User: Which surface of this bacterial SpoU-type tRNA/rRNA methyltransferase does the nanobody cover?
Target: MRKLTFEEIKKLKPSIEEVKRKKRNPVYAMLDNVRSLYNVGSVFRTSDAVLLNKLFLCGITGTPPRKEISKTALGAEDIVPWEQNDSSTSVIKKLKKAGVQIAAVELTDKSVQYDKAKYHFPVCFVFGHEVDGISDEVVNMADICVSVPMLGRANSLNVASCFAVIMYDALRKILK
Starting nanobody: EVQLVESGGGLVQAGGSLRLSCVASGITISDNWMAWYRQPPGNERDWVATIFLDHTSYADSVKGRFTVSRDNAKNTLYLQMNSLEPEDTATYYCWDHDSEIWGQGTLVTVSS

Modelled complex:
């Protein structure tokens, strides 16, 4: 077996205009009070990879343009649809009225392990503050809570790492 | 030019059934993320059902009674409505996510 060269990989990739015309998956994501701009940028890069429909940047979460976001997003912030809103609950209410399932990525007494969760599409995954997680108010608005198993000493994954796990699991469930 | 045209509405007694059709022209709807909405008289437009690939979802108020489906050969979206109730009275609209196009609507009236 042989590694593909950079040029061979580049030939496989759509142009910016081609990717903007692609149909996006029925998956939304919300970053609610995410502190680190580097995490926001990493989330943009993963969102591009899975053709996320839209990224909601809520509360204190920073938005493009920012140098720290650009360092990890690597241009994805110019491709992935996104919007800012100070009120995550306002956005969640609108999404629920439009038939979007709300999945909070949080450990609760009723959380389902992520790989065993069954979603209804379209779905919006909510990710919270790196330290405090998702507020009780937002958790109580969610239709389902899902968690990633933590078998070691750490209580949680970095939010961008958790995001990638959740997004690729969701993509697998769409593609079957 | 992209158009969605709904049909199949009408007057029906409670407990009855109707099948709504939404014929698309100017786009191919195969695998598209599409939805049915309804607007009761004097009220806001409410989500009813969504289809994407083989995935379907329904508002709680219609679950078990309504079925969304698609015939790709006819480029047509359907809403089968069974066990109709007076509360189902509304103008029904089909919607395509990618084009953001709405149909003109078809009126459904359910009498008690």
């Amino acid at each position: 077996m042989r590694k593909l060269t950079f040029e061979e990989i580049k030939k496989l990739k759509p142009s910016i205009e081609e990717v903007k015309r692609k149909k996006r998956n029925p998956v939304y994501a919300m970053l609610d009070n995410v502190r680190s701009l580097y995490n926001v940028g990493s989330v943009f890069r993963t969102s591009d990879a899975v053709l996320l429909n839209k990224l909601f940047l809520c509360g204190i979460t920073g938005t493009p343009p920012r140098k720290e976001i650009s360092k990890t997003a690597l241009g994805a912030e110019d491709i992935v649809p996104w919007e800012q809103n100070d009120s995550s609950t306002s956005v969640i209410k609108k999404l629920k009225k439009a038939g979007v399932q709300i999945a909070a990525v949080e450990l609760t007494d009723k959380s389902v392990q992520y790989d065993k969760a069954k979603y209804h599409f379209p779905v919006c995954f909510v990710f919270g503050h790196e330290v405090d997680g998702i507020s009780d108010e937002v958790v109580n608005m969610a239709d389902i809570c899902v968690s990633v198993p933590m078998l070691g000493r750490a209580n949680s994954l970095n939010v961008a790492s958790c995001f990638a796990v959740i997004m690729y699991d969701a993509l697998r469930k769409i593609l079957k | 030019e992209v158009q969605l045209v709904e049909s199949g509405g009408g007057l029906v007694q409670a407990g009855g059934s109707l099948r709504l059709s939404c014929v698309a022209s100017g786009i191919t709807i195969s695998d598209n993320w599409m939805a049915w909405y309804r607007q009761p008289p004097g009220n806001e437009r409410d989500w009813v059902a969504t289809i994407f690939l083989d995935h379907t979802s329904y508002a709680d108020s219609v679950k078990g009674r309504f079925t969304v489906s698609r015939d790709n050969a006819k480029n047509t979206l359907y809403l089968q409505m069974n066990s109709l109730e007076p509360e189902d009275t509304a103008t029904y609209y089909c919607w395509d996510h990618d084009s953001e196009i709405w149909g003109q609507g078809t009126l459904v009236t359910v009498s008690s």

Advisor: Numbering each chain sequentially, it covers the target's basic loop around Lys23, a largely nonpolar patch of Pro26, Tyr28, Phe121 and Pro122, and nearby Asn53, Ala98 and Gly99. All structures and binding changes here are computed, not measured. The starting nanobody is the first reference.

User: In the binder, Thr28 and Ser30 graze the target's Lys23, Asn32 hydrogen-bonds to it, and Phe52 rests on Pro26. Should I expect Thr28→Phe + Ser30→Tyr + Asn32→Lys + Phe52→Pro to leave binding intact?

Advisor: No, predicted binding is far worse, with no reliable placement. Lysine may repel Lys23, and proline may distort CDR2.

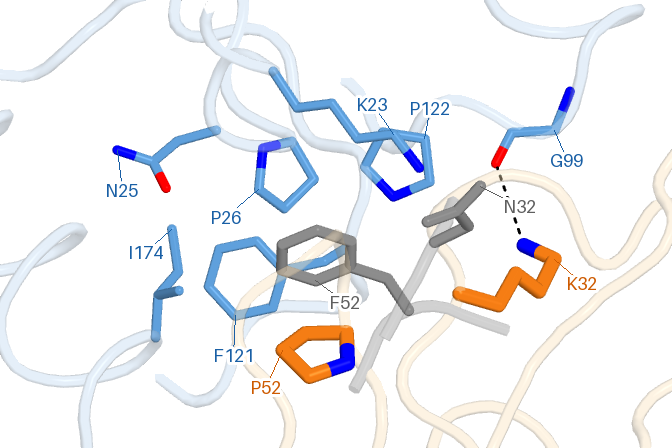
Phe52→Pro and Asn32→Lys near the target's Lys23 and Pro26, with old side chains gray, new ones orange and target residues blue. Dashes in these pictures mark polar contacts in a single prediction; a bond that most other predictions lack is treated as absent in the text.

User: Binder His55 lies against the target's Phe121, Ser57 bonds to that residue's backbone, and His97 bonds to Asn53. Is binding gained or reduced with Asn32→Arg + His55→Met + Ser57→Phe + His97→Leu?

Advisor: Sharply reduced in the prediction, and the pose is uncertain. Phenylalanine and leucine side chains cannot hydrogen-bond, which may contribute.

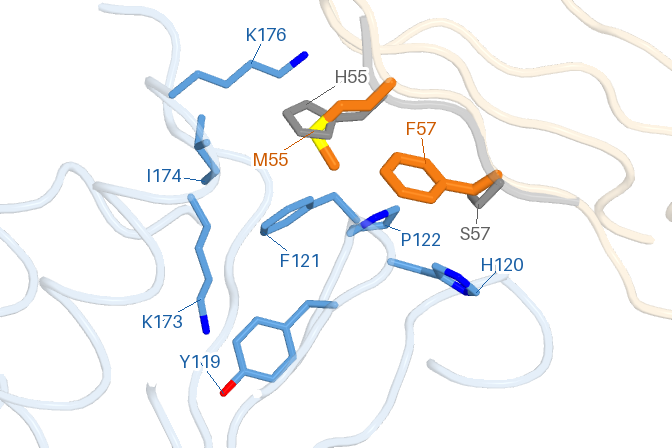
His55→Met and Ser57→Phe, overlaid on the reference pose, near the target's Phe121.

User: Binder Trp33 spans the target's Pro26, Tyr28, Asn53 and Pro122, Leu53 brushes Ile174, and Asp98 leans on Lys23. Would Trp33→Tyr + Phe52→Leu + Leu53→Val + Asp98→Glu bind more strongly or weakly?

Advisor: Much more weakly, as modelled, without a dependable pose. Shrinking several hydrophobic side chains together may leave the patch poorly covered.

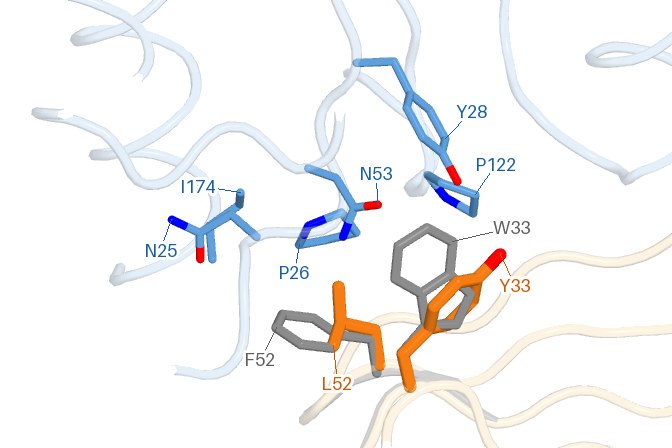
Trp33→Tyr and Phe52→Leu, overlaid on the reference pose, near the target's Pro26 and Pro122.

User: Is Leu53→Tyr alone, at the binder's light contact with Ile174, expected to keep, gain or lose binding?

Advisor: It is likely to lose a great deal. Tyrosine finds no lasting partner, though losing so faint a contact hardly explains the drop.

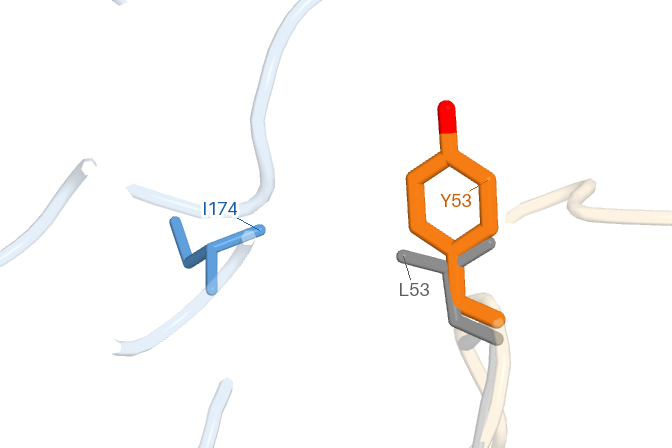
Leu53→Tyr beside the target's Ile174.

User: Binder Asp54 has no regular partner, while His97 bonds to the target's Asn53. Is Asp54→Glu + His97→Tyr harmful or helpful?

Advisor: Very harmful, the prediction suggests, and docking is uncertain. Tyrosine may be too long for that bond, but the mutations are not separated.

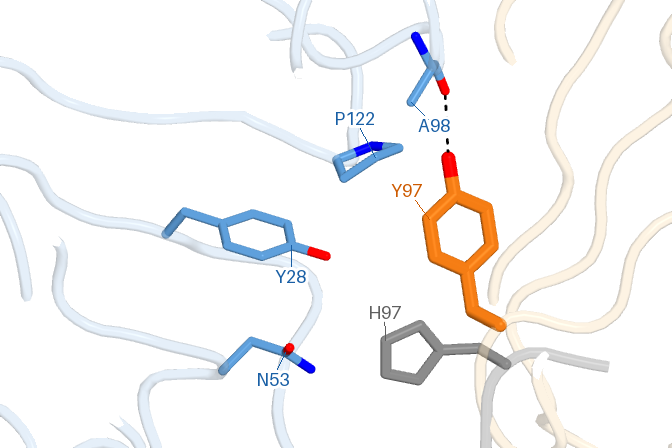
His97→Tyr near the target's Tyr28 and Asn53.

User: State how Phe52→Asn + Ser57→Glu, at the binder's contacts with Pro26 and the Phe121 backbone, alters the interaction.

Advisor: The computed interaction is greatly diminished, with no convincing pose. Asparagine probably covers proline poorly, and glutamate may not fit serine's space.

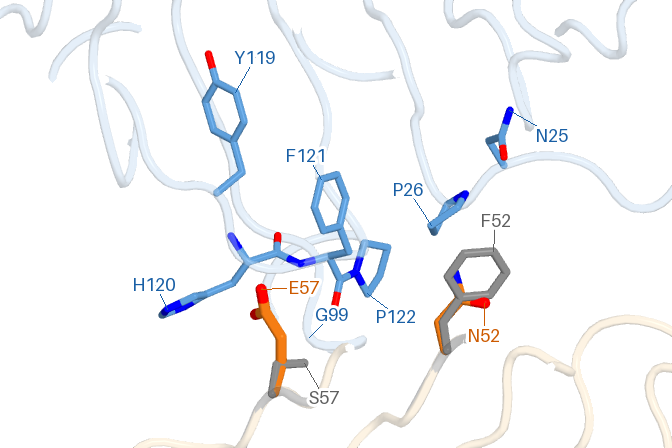
Ser57→Glu and Phe52→Asn, overlaid on the reference pose, near the target's Phe121 and Pro26.

User: Should I expect Trp33→Phe + Phe52→Ser + Leu53→Phe + His55→Lys, where the binder meets the patch and Ile174, to change binding?

Advisor: Yes, it is predicted to fall steeply, leaving the placement unresolved. Losing the rings against Pro26 and Phe121 at binder positions 52 and 55 is one possible cause.

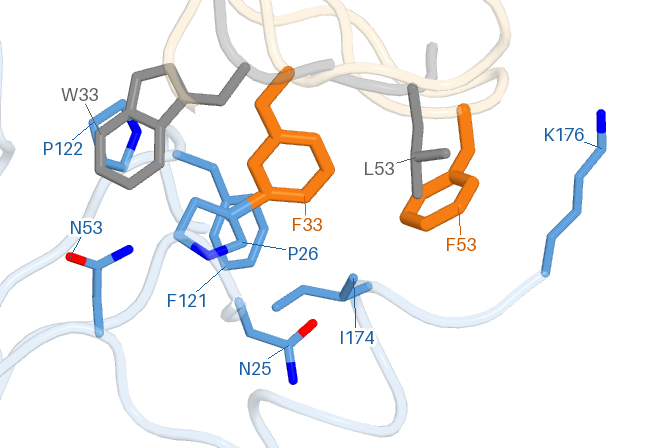
Trp33→Phe and Leu53→Phe near the target's Pro26, Pro122 and Ile174.

User: Binder Thr50 sits against the target's Pro122. Is binding gained or reduced with Thr50→Asn + Asp54→Lys + Ser57→Phe + Asp98→Gly, which also alters the Phe121 and Lys23 contacts?

Advisor: Heavily reduced, by prediction, with no trustworthy pose. Each Ser57 replacement so far is bulkier and may crowd the target's backbone, though none is isolated.

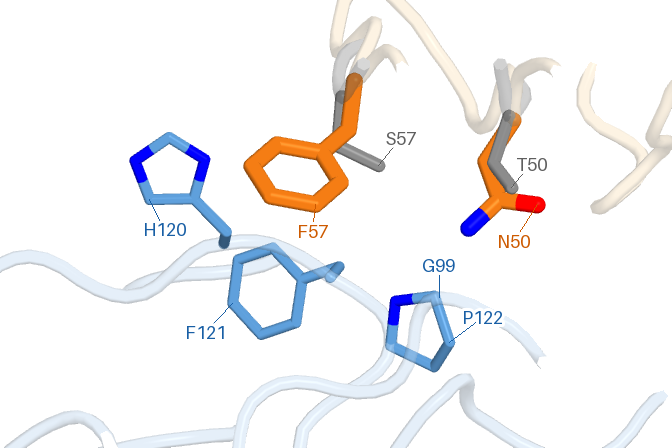
Ser57→Phe and Thr50→Asn near the target's Phe121 and Pro122.

User: Would Ser30→Asp + Trp33→Phe + Phe52→Tyr + Asp98→Glu, at binder positions facing Lys23 and the patch, give a stronger or weaker binder?

Advisor: A far weaker one, as computed. The changes are chemically mild, and without a credible pose the contacts offer no explanation.

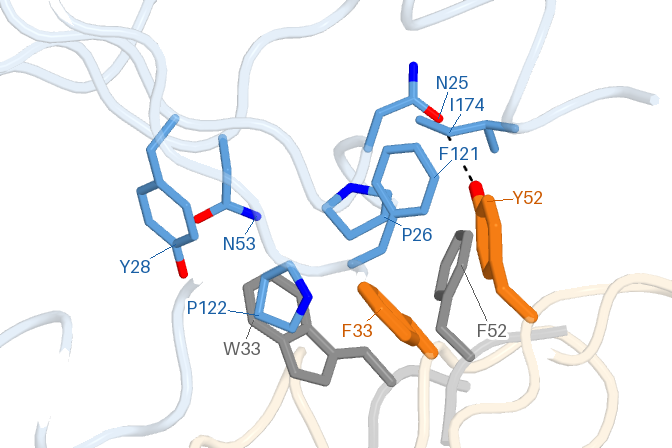
Trp33→Phe and Phe52→Tyr near the target's Pro26 and Pro122.

User: Is Ser30→Glu + Leu53→Tyr, at the binder's glancing contacts with Lys23 and Ile174, expected to keep, gain or lose binding?

Advisor: It is likely to lose heavily. Glu30 makes a backbone hydrogen bond with Lys23, but Tyr53 again lacks a partner, and that mutation alone could account for the loss.

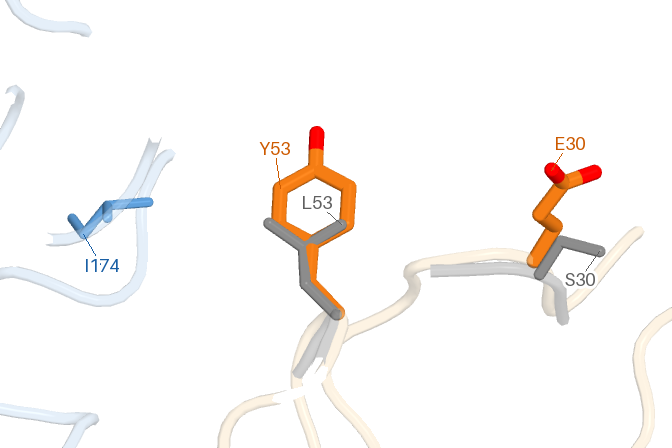
Ser30→Glu and Leu53→Tyr, with the target's Ile174.

User: Binder Ser30 skims Lys23 and Asp98 rests against it. Is Ser30→Thr + Asp98→Lys harmful or helpful?

Advisor: Harmful, apparently, though the predicted loss is more moderate. Thr30 forms a backbone hydrogen bond with Lys23, and Lys98 bonds to the target's Arg21 backbone. Added positive charge beside this basic loop may outweigh those bonds.

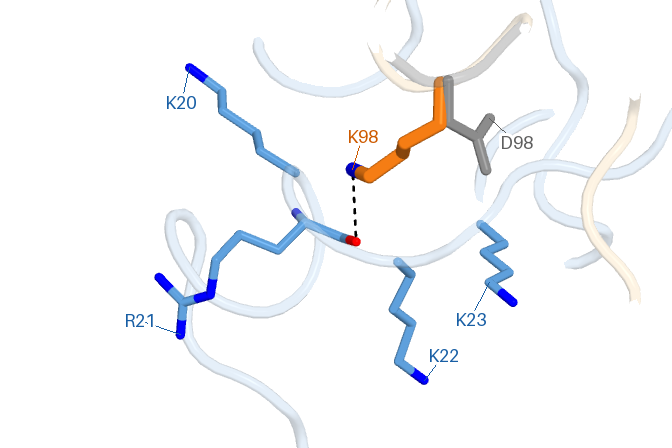
Asp98→Lys beside the target's Arg21 and Lys23.

User: Binder Asn32 hydrogen-bonds to Lys23, which Asp98 also touches. State how Asn32→Ser + Asp98→His alters the interaction.

Advisor: The predicted interaction is enhanced, and this mutant becomes the reference. Ser32 only grazes Lys23, His98 lies against it, and binder Asp31 gains a salt bridge to it. The smaller serine may make room for that pairing, though either mutation could be responsible.

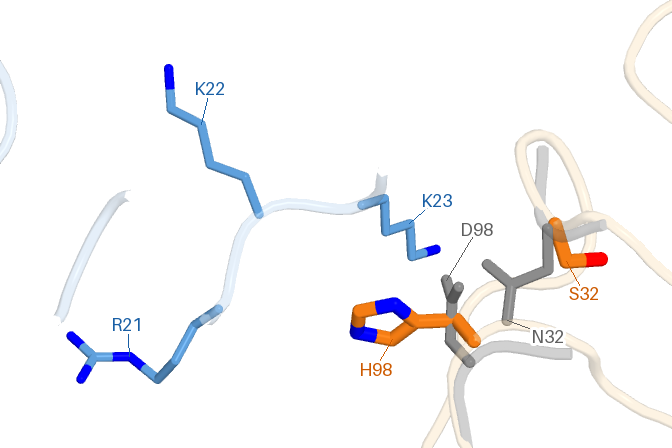
Asp98→His and Asn32→Ser beside the target's Arg21 and Lys23.

User: Should I expect His97→Asn, at the binder's hydrogen bond to the target's Asn53, to change binding?

Advisor: Yes, for the better in the prediction, making this the new reference. Asn97 keeps the bond, while Lys23 gains a backbone hydrogen bond with binder Thr28, a hydrogen bond with Ser32 and packing from Asp31. A compact polar side chain may let CDR1 settle closer.

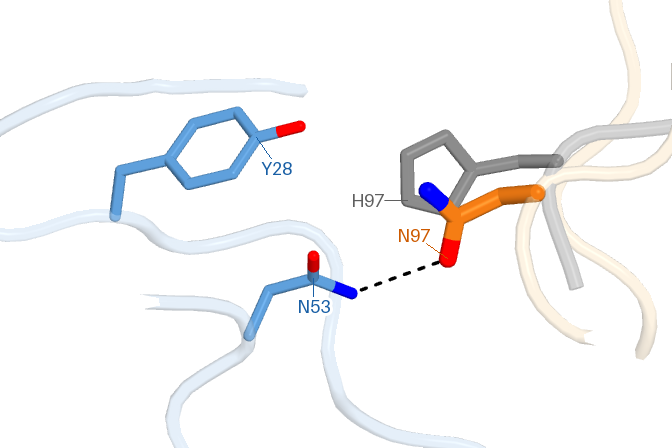
His97→Asn near the target's Tyr28 and Asn53.

User: Binder Ser32 now bonds to Lys23, while His55 contacts Phe121 and bonds to the Ile174 backbone. Is binding gained or reduced with Ser32→Asp + His55→Thr?

Advisor: Greatly reduced, as modelled. Asp32 forms a salt bridge with Lys23, but Thr55 only brushes the target's His120 and Phe121, and binder His98 stops packing against Arg21. Threonine probably cannot match histidine's reach, although Asp32 may share the blame.

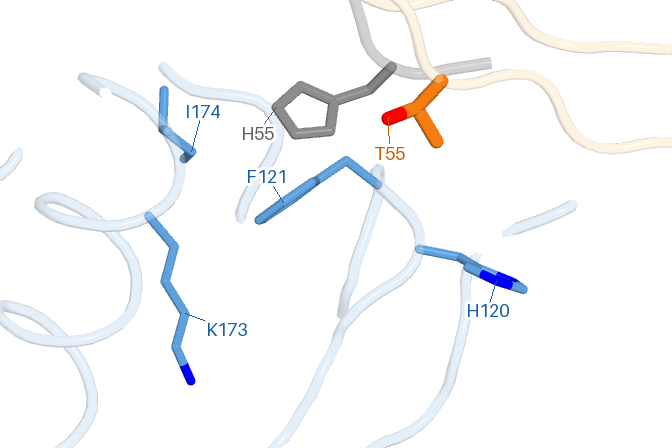
His55→Thr near the target's His120, Phe121 and Ile174.

User: Binder Phe52 now covers Pro26 and Ile174, Ser32 and Asn97 hold their bonds, and His98 touches Lys23 and Arg21, bonding to the latter's backbone. Would Ser32→Asp + Phe52→Tyr + Asn97→His + His98→Asp bind more strongly or weakly?

Advisor: Far more weakly, by prediction. Tyr52 loses Ile174, His97 loses its bond, and Asp98 keeps only Lys23. Asp32 pairs with Lys23 while binder Thr28 and Asp31 let go of it, so the new salt bridge may displace a better arrangement.

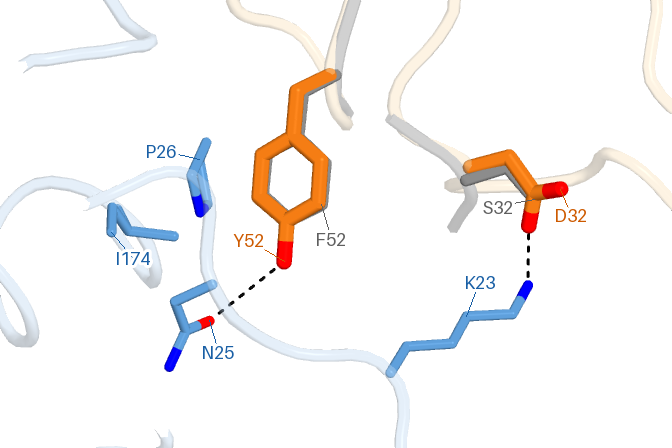
Phe52→Tyr and Ser32→Asp near the target's Lys23, Pro26 and Ile174.

User: Binder Thr28 has a backbone bond with Lys23, Trp33 covers the patch and the target's Asn53, and Thr56 and Glu100 lack steady partners. Is Thr28→Asp + Trp33→Phe + Thr56→Ile + Glu100→Asp expected to keep, gain or lose binding?

Advisor: It is likely to gain, and it becomes the reference. Asp28 keeps the backbone bond, Phe33 retains the target's Pro26, Tyr28 and Pro122 but not Asn53, and Ile56 and Asp100 remain unengaged. The contacts do not explain the gain, though extra negative charge may suit the basic loop. Phe33 appears tolerated here, despite featuring in earlier losses.

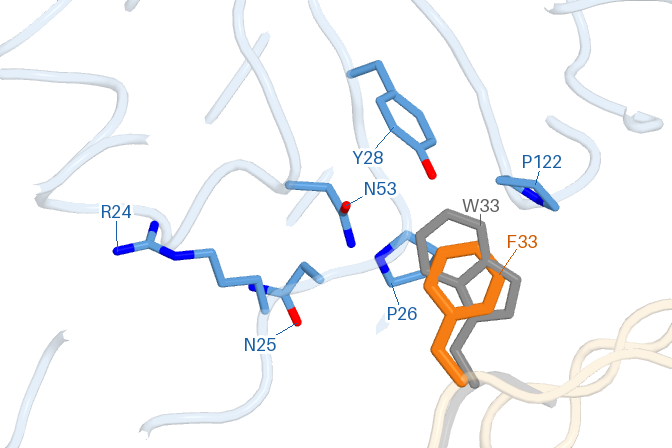
Trp33→Phe near the target's Pro26, Tyr28 and Pro122.

User: Which design is best overall?

Advisor: That last mutant, with far better predicted binding than the start and a confidently modelled interface. It carries Thr28→Asp + Asn32→Ser + Trp33→Phe + Thr56→Ile + His97→Asn + Asp98→His + Glu100→Asp.
Final nanobody: EVQLVESGGGLVQAGGSLRLSCVASGIDISDSFMAWYRQPPGNERDWVATIFLDHISYADSVKGRFTVSRDNAKNTLYLQMNSLEPEDTATYYCWDNHSDIWGQGTLVTVSS

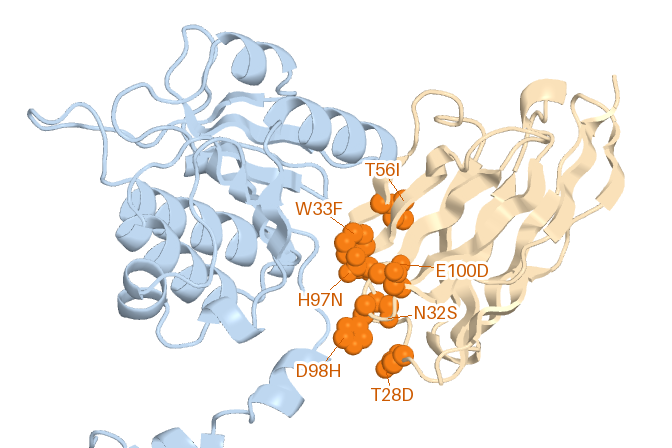
The final complex, target pale blue and binder pale orange, with side chains that differ from the start as orange spheres.

User: What does this target want from a binder?

Advisor: The predictions favor surrounding the target's Lys23 with a backbone bond from binder position 28, an acid at 31, a small hydroxyl at 32, and histidine at 98, which also reaches Arg21. They favor aromatic rings at 33 and 52 over the Pro26 patch, and a compact amide at 97 for the target's Asn53. Binder Trp47 stays against Ala98 and Gly99, Thr50 against Pro122, and His55 and Ser57 against Phe121.

The clearest thing to avoid is tyrosine at binder position 53. Less certainly, since they come only in combinations, the predictions disfavor lysine or arginine facing the basic loop, aspartate at 32, bulk at 57, and replacing Phe52 or His55.